Minibinder design against L-dopachrome isomerase

Target, L-dopachrome isomerase: MPMIEVTTTEIVDREAAIAIKKALGGNISIFPGKPESRVMVVIRGETPIFFGGEEGPAALISVALFGEQPDETYDKYARVAVEAIVKALPTIDKSRIYVKYQTLTHKAWGKDFA

Starting minibinder, 93 residues: SRSKRNAYRAARLKQSLEILMPDAARDPEMKAKVDELARFVASGGSGSLEDAISALRELRDAAARRGGKTLSPETFENLVALLRKRHAASLAQ

Computed backbone of the complex, before any changes:
């Protein structure tokens, strides 16, 4: 059950939010066995971010996944995610985007999945 | 409010341009073009779209002439698309 959180300095209007969700949710199949129907995408705009001590346009993409994935899938998804953010939020430079992964076990997801 | 969000967008564009083209923080001619773009966005994109795109092109070219970091073709086109979006929003008003 992937959960994707995007945190950014930028205003994310509805059009940009839909574009981000489409790219990040629509490409979740890069990870084997992950259907978009189980993906949650959370977008938090207008949030202060300091990178290297400097304020300015930036984003963090946090991806929580159930279980470990093949090594090559992480870089592949990260490239897709970064390109999608820059296209939707073009004031952000690629060098100021982090993609972070967290692979979780069953107990970490809570019982509502039962 | 719309005016407050446009001021925010203008400030973020200015920060972006100064990150992408550091000479824009120092060079008076480039500063003037950054301020022109910021005013276009602060107005909700209600000015001349052609003039805004021209200002962005002149910034890119000025940074290149100084031998500094400038906009890649992809970044330039993405920022043009942003300017078009702001202008289109002003026309829908």
């Amino acid at each position: 059950m992937p959960m994707i959180e995007v945190t950014t300095t930028e205003i994310v209007d509805r059009e940009a939010a839909i574009a981000i969700k489409k790219a990040l949710g629509g490409n979740i199949s890069i990870f084997p066995g992950k259907p978009e129907s189980r993906v949650m995408v959370v977008i938090r705009g207008e949030t202060p971010i300091f990178f290297g001590g400097e304020e300015g346009p930036a984003a963090l993409i946090s991806v929580a996944l159930f279980g470990e994935q093949p090594d090559e899938t992480y870089d592949k998804y990260a490239r897709v995610a970064v390109e999608a953010i820059v296209k939707a939020l073009p004031t952000i430079d690629k060098s100021r985007i982090y993609v972070k992964y967290q692979t979780l076990t069953h107990k970490a997801w809570g019982k509502d999945f039962a | 409010s719309r005016s407050k969000r446009n001021a925010y967008r203008a400030a973020r564009l200015k920060q972006s341009l100064e990150i992408l083209m550091p000479d824009a923080a120092r060079d008076p001619e480039m500063k003037a073009k950054v301020d022109e773009l910021a005013r276009f966005v602060a107005s909700g994109g209600s000015g001349s779209l052609e003039d805004a795109i021209s200002a962005l092109r002149e910034l890119r070219d000025a940074a290149a002439r100084r031998g500094g970091k400038t906009l890649s073709p992809e970044t330039f086109e993405n920022l043009v698309a942003l300017l078009r979006k702001r202008h289109a929003a002003s026309l829908a008003q």

The target site consists mostly of loops, where Ile11, Pro57 and Pro90 offer nonpolar surface among acidic residues such as Glu10, Asp13, Glu46 and Asp93. The binder faces it with helices 1 and 5. Every structure here, and every gain, loss or lack of effect, is computed rather than measured. Each step makes one change to the best design so far and is compared with it.

Step 1. The binder gets methionine in place of Asn78, a helix 5 residue that grazes target Val86 and Pro90. Predicted affinity decreases sharply, and the change is dropped. No reliable binding pose emerges; the longer side chain may not fit here.

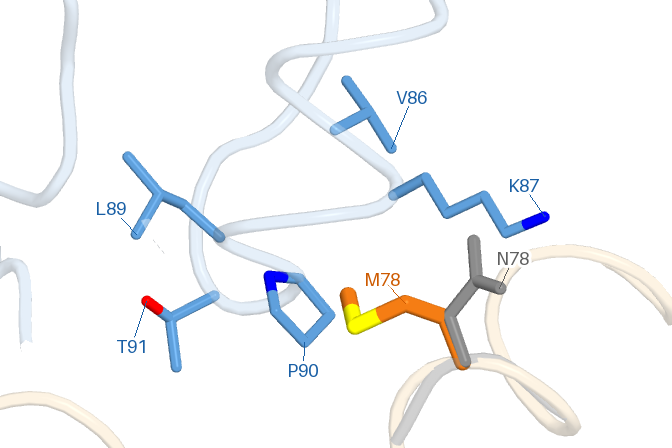
Methionine (orange) in place of Asn78 (gray), overlaid on the earlier pose, with target residues including Val86 and Pro90 in blue. Each close-up shows one of several predicted models, with close polar atoms joined by dashes; the description keeps to bonds found in a majority of the models.

Step 2. Phenylalanine goes in place of Arg5 on helix 1, where the arginine lies against target Ile11 and forms a salt bridge with Glu46. The modelled interface deteriorates badly, so Arg5 stays. The variant has no dependable placement, possibly because a neutral ring cannot pair with the acid.

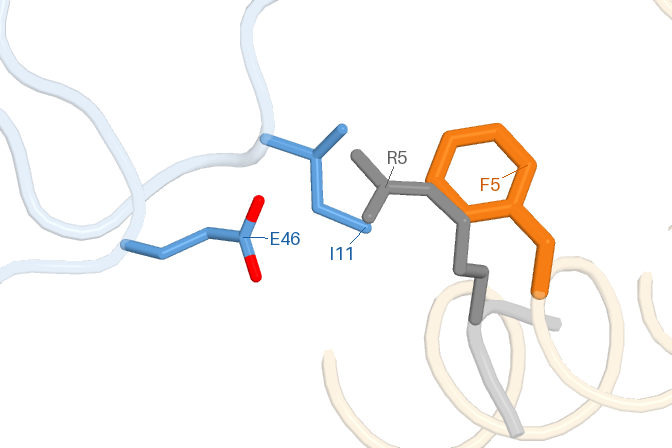
Phenylalanine in place of Arg5, with target Ile11 and Glu46.

Step 3. Helix 1 takes arginine in place of Ser16, which rests on target Thr91 and hydrogen-bonds to its backbone. This is predicted to be very damaging and is discarded. The pose becomes uncertain, suggesting that a long side chain cannot reproduce serine's close approach.

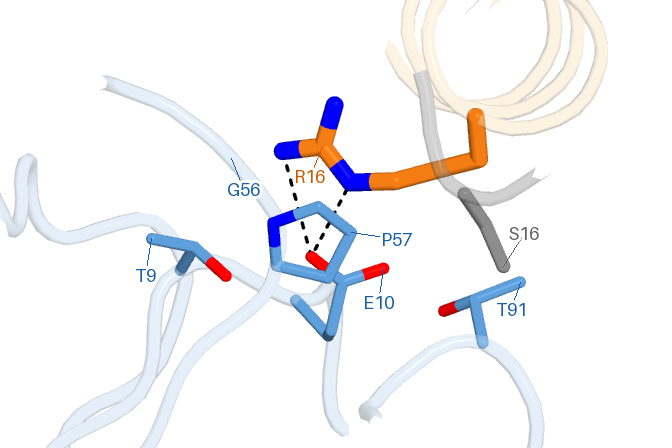
Arginine in place of Ser16, with target Glu10, Pro57 and Thr91.

Step 4. The change is isoleucine in place of Arg9, which leans on target Ile11 from helix 1. The modelled interaction gets much weaker, and Arg9 is retained. New contacts cannot be assigned; a short, branched side chain may lack the reach of arginine.

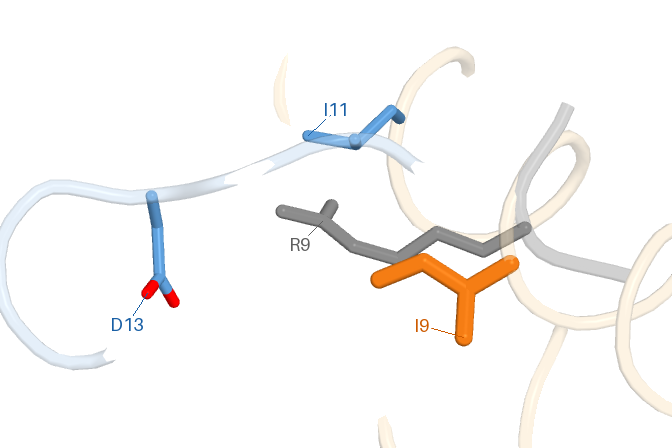
Isoleucine in place of Arg9, with target Ile11 and Asp13.

Step 5. Alanine stands in place of Leu79, a helix 5 residue packed against target Pro90. The result is computed to be highly unfavorable and is set aside. The binder has no settled pose, plausibly because alanine is too small to cover the proline ring.

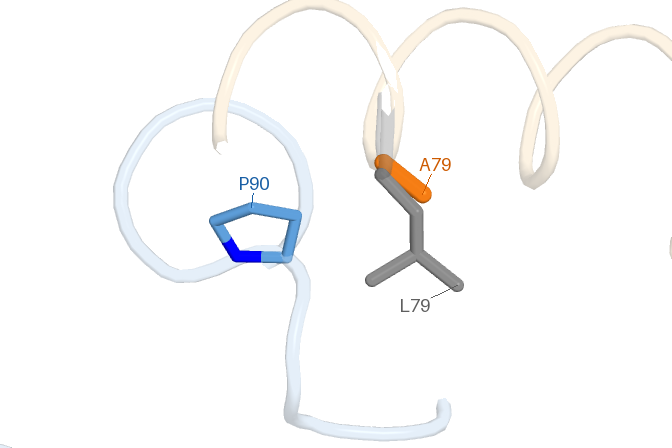
Alanine in place of Leu79, with target Pro90.

Step 6. Helix 1 receives phenylalanine in place of Tyr8, which contacts target Ile11 and Glu46 and hydrogen-bonds to the Thr9 backbone. Predicted affinity decreases, so tyrosine remains. The pose is unreliable, but removing only the hydroxyl points to the hydrogen bond as the likely loss.

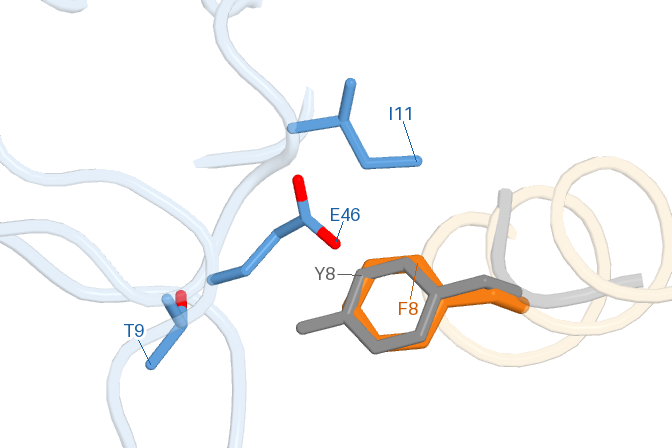
Phenylalanine in place of Tyr8, with target Thr9, Ile11 and Glu46.

Step 7. Leucine is tried in place of Arg5, the helix 1 partner of target Ile11 and Glu46. The modelled interaction gets far weaker, and the change is dropped. No clear pose forms. As with phenylalanine, nonpolar bulk seems a poor substitute for the salt bridge.

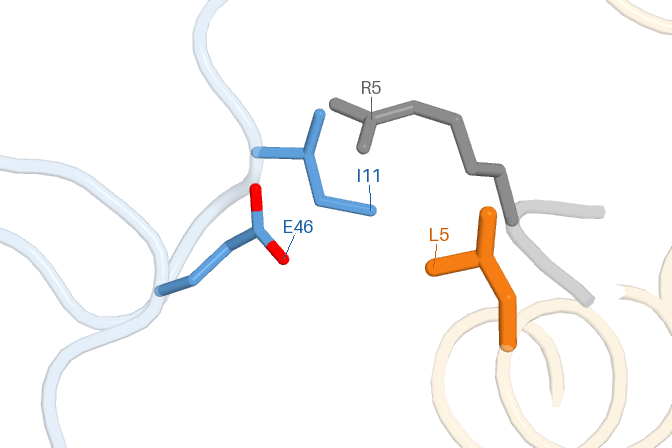
Leucine in place of Arg5, with target Ile11 and Glu46.

Step 8. Helix 5 gets phenylalanine in place of Glu74, whose negative charge sits near that of target Glu83. The modelled interface deteriorates severely, so Glu74 stays. The variant cannot be placed reliably, and the contacts do not explain why removing an apparent repulsion costs so much.

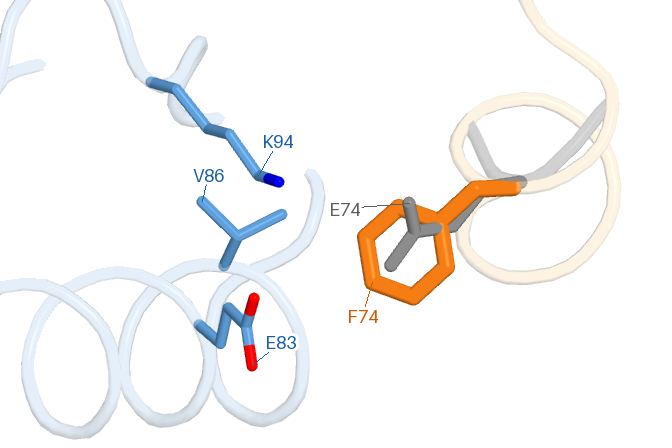
Phenylalanine in place of Glu74, with target Glu83, Val86 and Lys94.

Step 9. Arginine goes in place of Lys85, which forms salt bridges from helix 5 to target Asp13 and Glu15. This is computed to be unfavorable and is not kept. The pose is in doubt despite the conserved charge, so lysine's compact tip may suit these acids better.

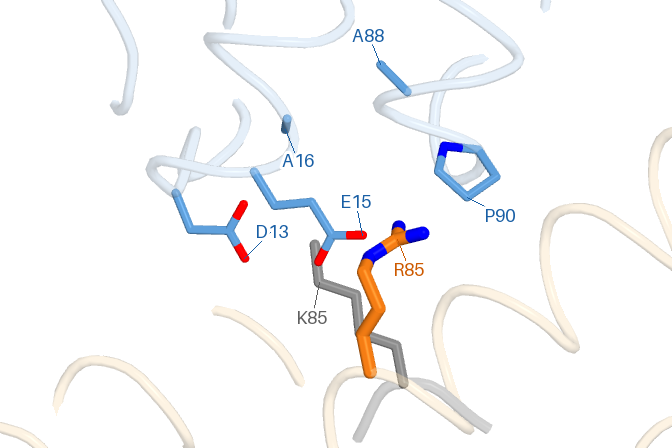
Arginine in place of Lys85, with target Asp13, Glu15 and Pro90.

Step 10. The binder takes lysine in place of Arg86, a helix 5 residue paired with target Asp13. Predicted affinity decreases greatly, and Arg86 remains. No trustworthy pose results; the salt bridge may need arginine's length and forked hydrogen-bonding group.

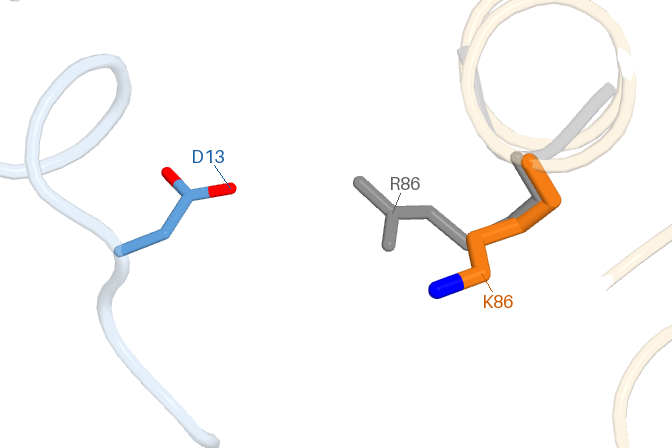
Lysine in place of Arg86, with target Asp13.

Step 11. Lysine is put in place of Ser16, the helix 1 residue hydrogen-bonded to the backbone of target Thr91. The change is predicted to be severely damaging and is discarded. Placement is uncertain, as with arginine, which suggests that this position suits a small residue.

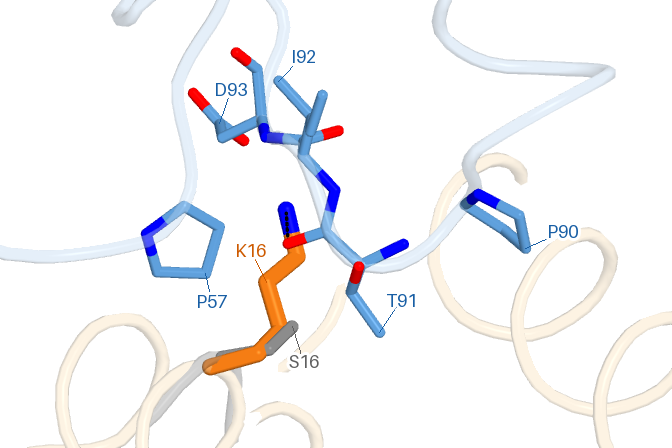
Lysine in place of Ser16, with target Pro57, Thr91 and Asp93.

Step 12. Helix 1 has valine in place of Ile19, which lies against target Arg96. The modelled interaction gets much weaker, so isoleucine stays. There is no dependable pose to inspect, but a side chain one carbon shorter may fail to reach the arginine.

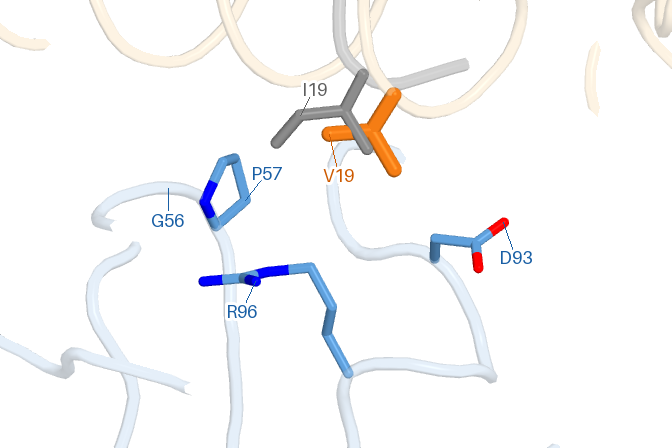
Valine in place of Ile19, with target Pro57, Asp93 and Arg96.

Step 13. Alanine goes in place of Leu37, a helix 3 residue with no persistent target contact. Predicted affinity increases, and this becomes the best design so far. Ala37 has no regular target partner either, so contacts do not explain the gain; altered packing within the binder is one possibility.

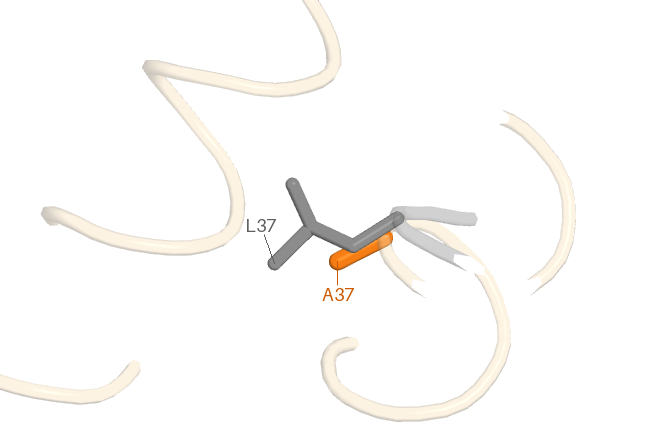
Alanine in place of Leu37, with no target residue near enough to show.

Step 14. The change is glutamine in place of Ile19, the helix 1 contact with target Arg96. The modelled interface deteriorates sharply, and Ile19 is retained. The pose is unresolved. Taken with valine, this suggests that both isoleucine's size and its nonpolar character matter.

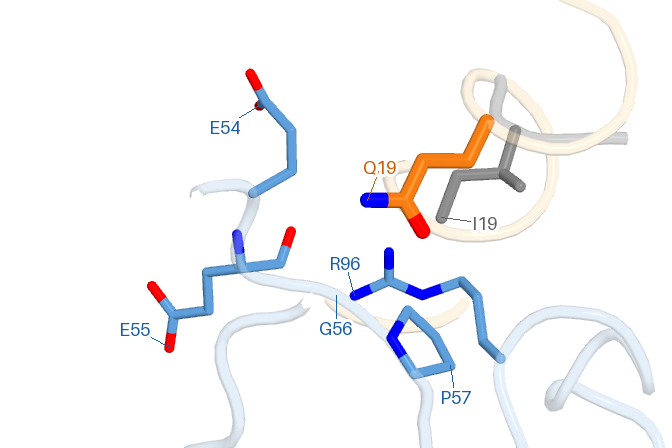
Glutamine in place of Ile19, overlaid on the earlier pose, with target Glu55, Pro57 and Arg96.

Step 15. Helix 4 receives glutamate in place of Asp61, which does not consistently touch the target. This is predicted to be advantageous and is carried forward alongside Ala37. Glu61 adds no lasting contact to explain the result, though glutamate's greater preference for helices may steady the fold.

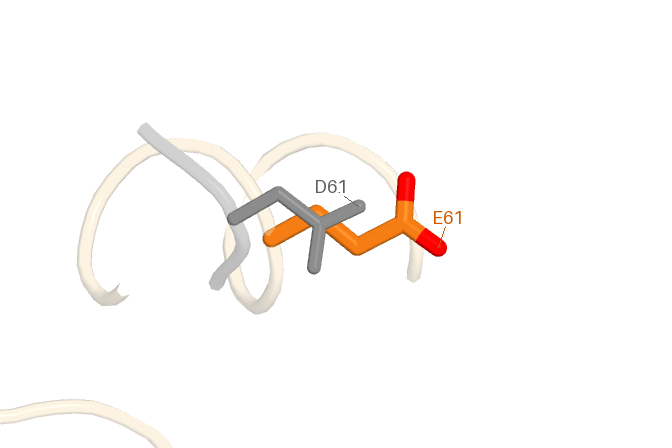
Glutamate in place of Asp61, with no target residue near enough to show.

Step 16. A binder loop takes arginine in place of Lys69, which only brushes target Asp93. Predicted affinity decreases steeply, so Lys69 stays. Arg69 forms a salt bridge with Asp93, but binder Arg86 loses its bridge to target Asp13. The new pairing may pull the binder away from a more valuable one.

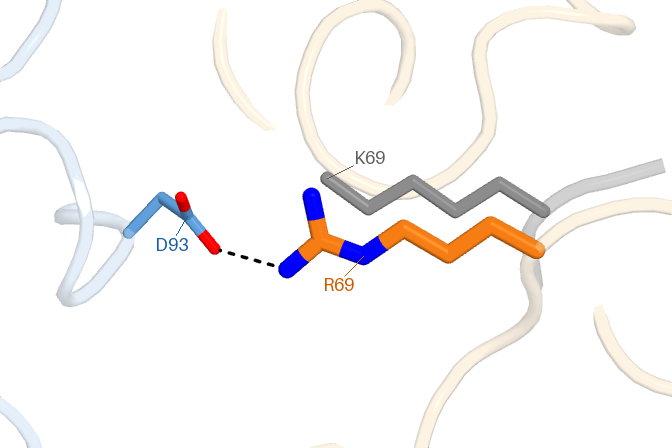
Arginine in place of Lys69, with target Asp93.

Step 17. Helix 1 gets arginine in place of Leu20, which rests against target Asp93. The modelled interface improves greatly, and the change joins Ala37 and Glu61. Arg20 keeps that packing, adds a salt bridge to Asp93, and hydrogen-bonds to the backbone of target Pro90 and Ile92. Its charged tip probably satisfies oxygen atoms that leucine cannot.

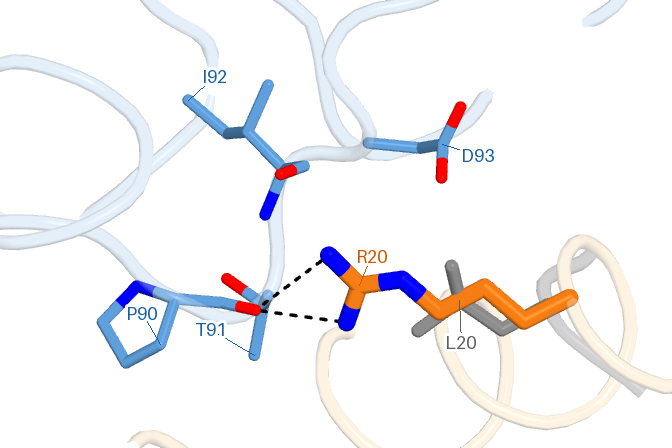
Arginine in place of Leu20, with target Pro90, Thr91, Ile92 and Asp93.

Step 18. Histidine is tried in place of Gln15, which meets target Pro57 from helix 1. This is computed to be strongly unfavorable and is dropped. His15 touches target Glu55 as well as Pro57, but binder Arg12 loses its contact with target Thr9 and its salt bridge to Glu10. The rigid ring may displace this neighbor, one helical turn away.

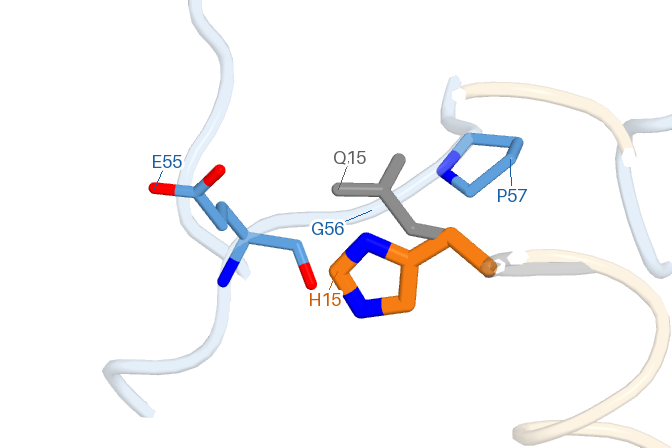
Histidine in place of Gln15, with target Glu55, Gly56 and Pro57.

Step 19. Helix 5 takes proline in place of Lys85, the partner of target Asp13 and Glu15. The modelled interaction gets far weaker, and lysine is retained. Pro85 holds no stable target contact. The lost salt bridges probably account for much of this, and proline may also distort the helix.

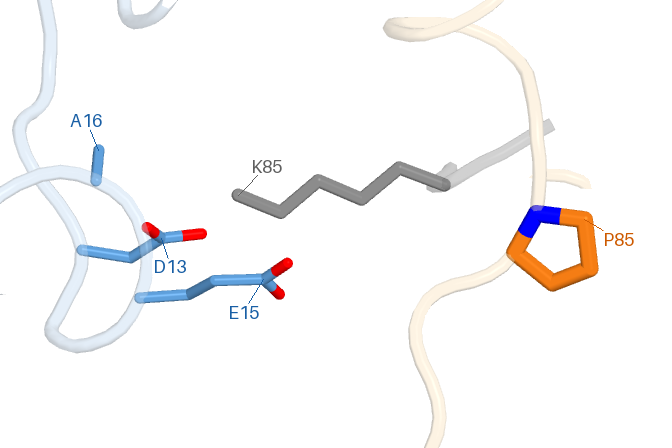
Proline in place of Lys85, with target Asp13, Glu15 and Ala16.

The best design overall comes from step 17 and carries Arg20, Ala37 and Glu61. Its interface is confidently modelled, and its predicted affinity is much higher than that of the starting design.

Final sequence: SRSKRNAYRAARLKQSLEIRMPDAARDPEMKAKVDEAARFVASGGSGSLEDAISALRELREAAARRGGKTLSPETFENLVALLRKRHAASLAQ

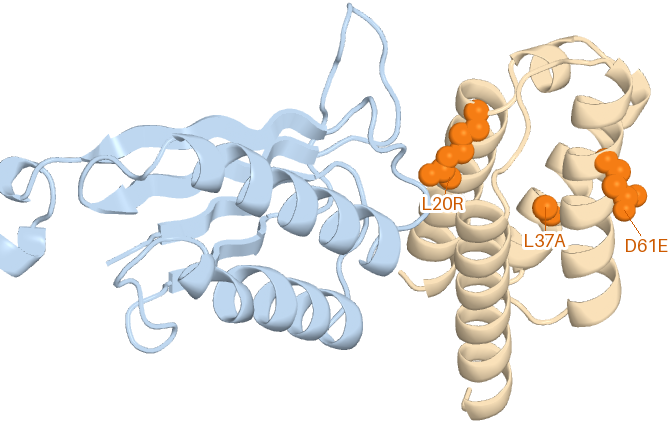
The final complex, with the target pale blue, the binder pale orange, and binder Arg20, Ala37 and Glu61 as orange spheres.

Against this target, the predictions favor precisely placed positive charges. On helix 1, binder Arg5, Arg12 and Arg20 pair with target Glu46, Glu10 and Asp93 respectively, and Arg20, which also reaches the loop backbone, gives the largest predicted gain. On helix 5, the preference is for lysine at 85, facing target Asp13 and Glu15, and arginine at 86, facing Asp13.

Around these charges, the predictions favor hydroxyls that reach the target backbone, from binder Tyr8 and the small Ser16. They also favor side chains long enough to pack: binder Arg9 on target Ile11, Ile19 on target Arg96, and Leu79 on target Pro90. Away from the interface, binder Ala37 and Glu61 are computed to help, for uncertain reasons.

The models argue against long, basic residues at binder position 16, shortened packing residues, neutral replacements at 5 or 85, and even swaps between lysine and arginine at 69, 85 or 86. Methionine at 78 and phenylalanine at 74 are also disfavored. A new contact, as with binder His15 or Arg69, is predicted to be a poor trade when an existing salt bridge is lost with it.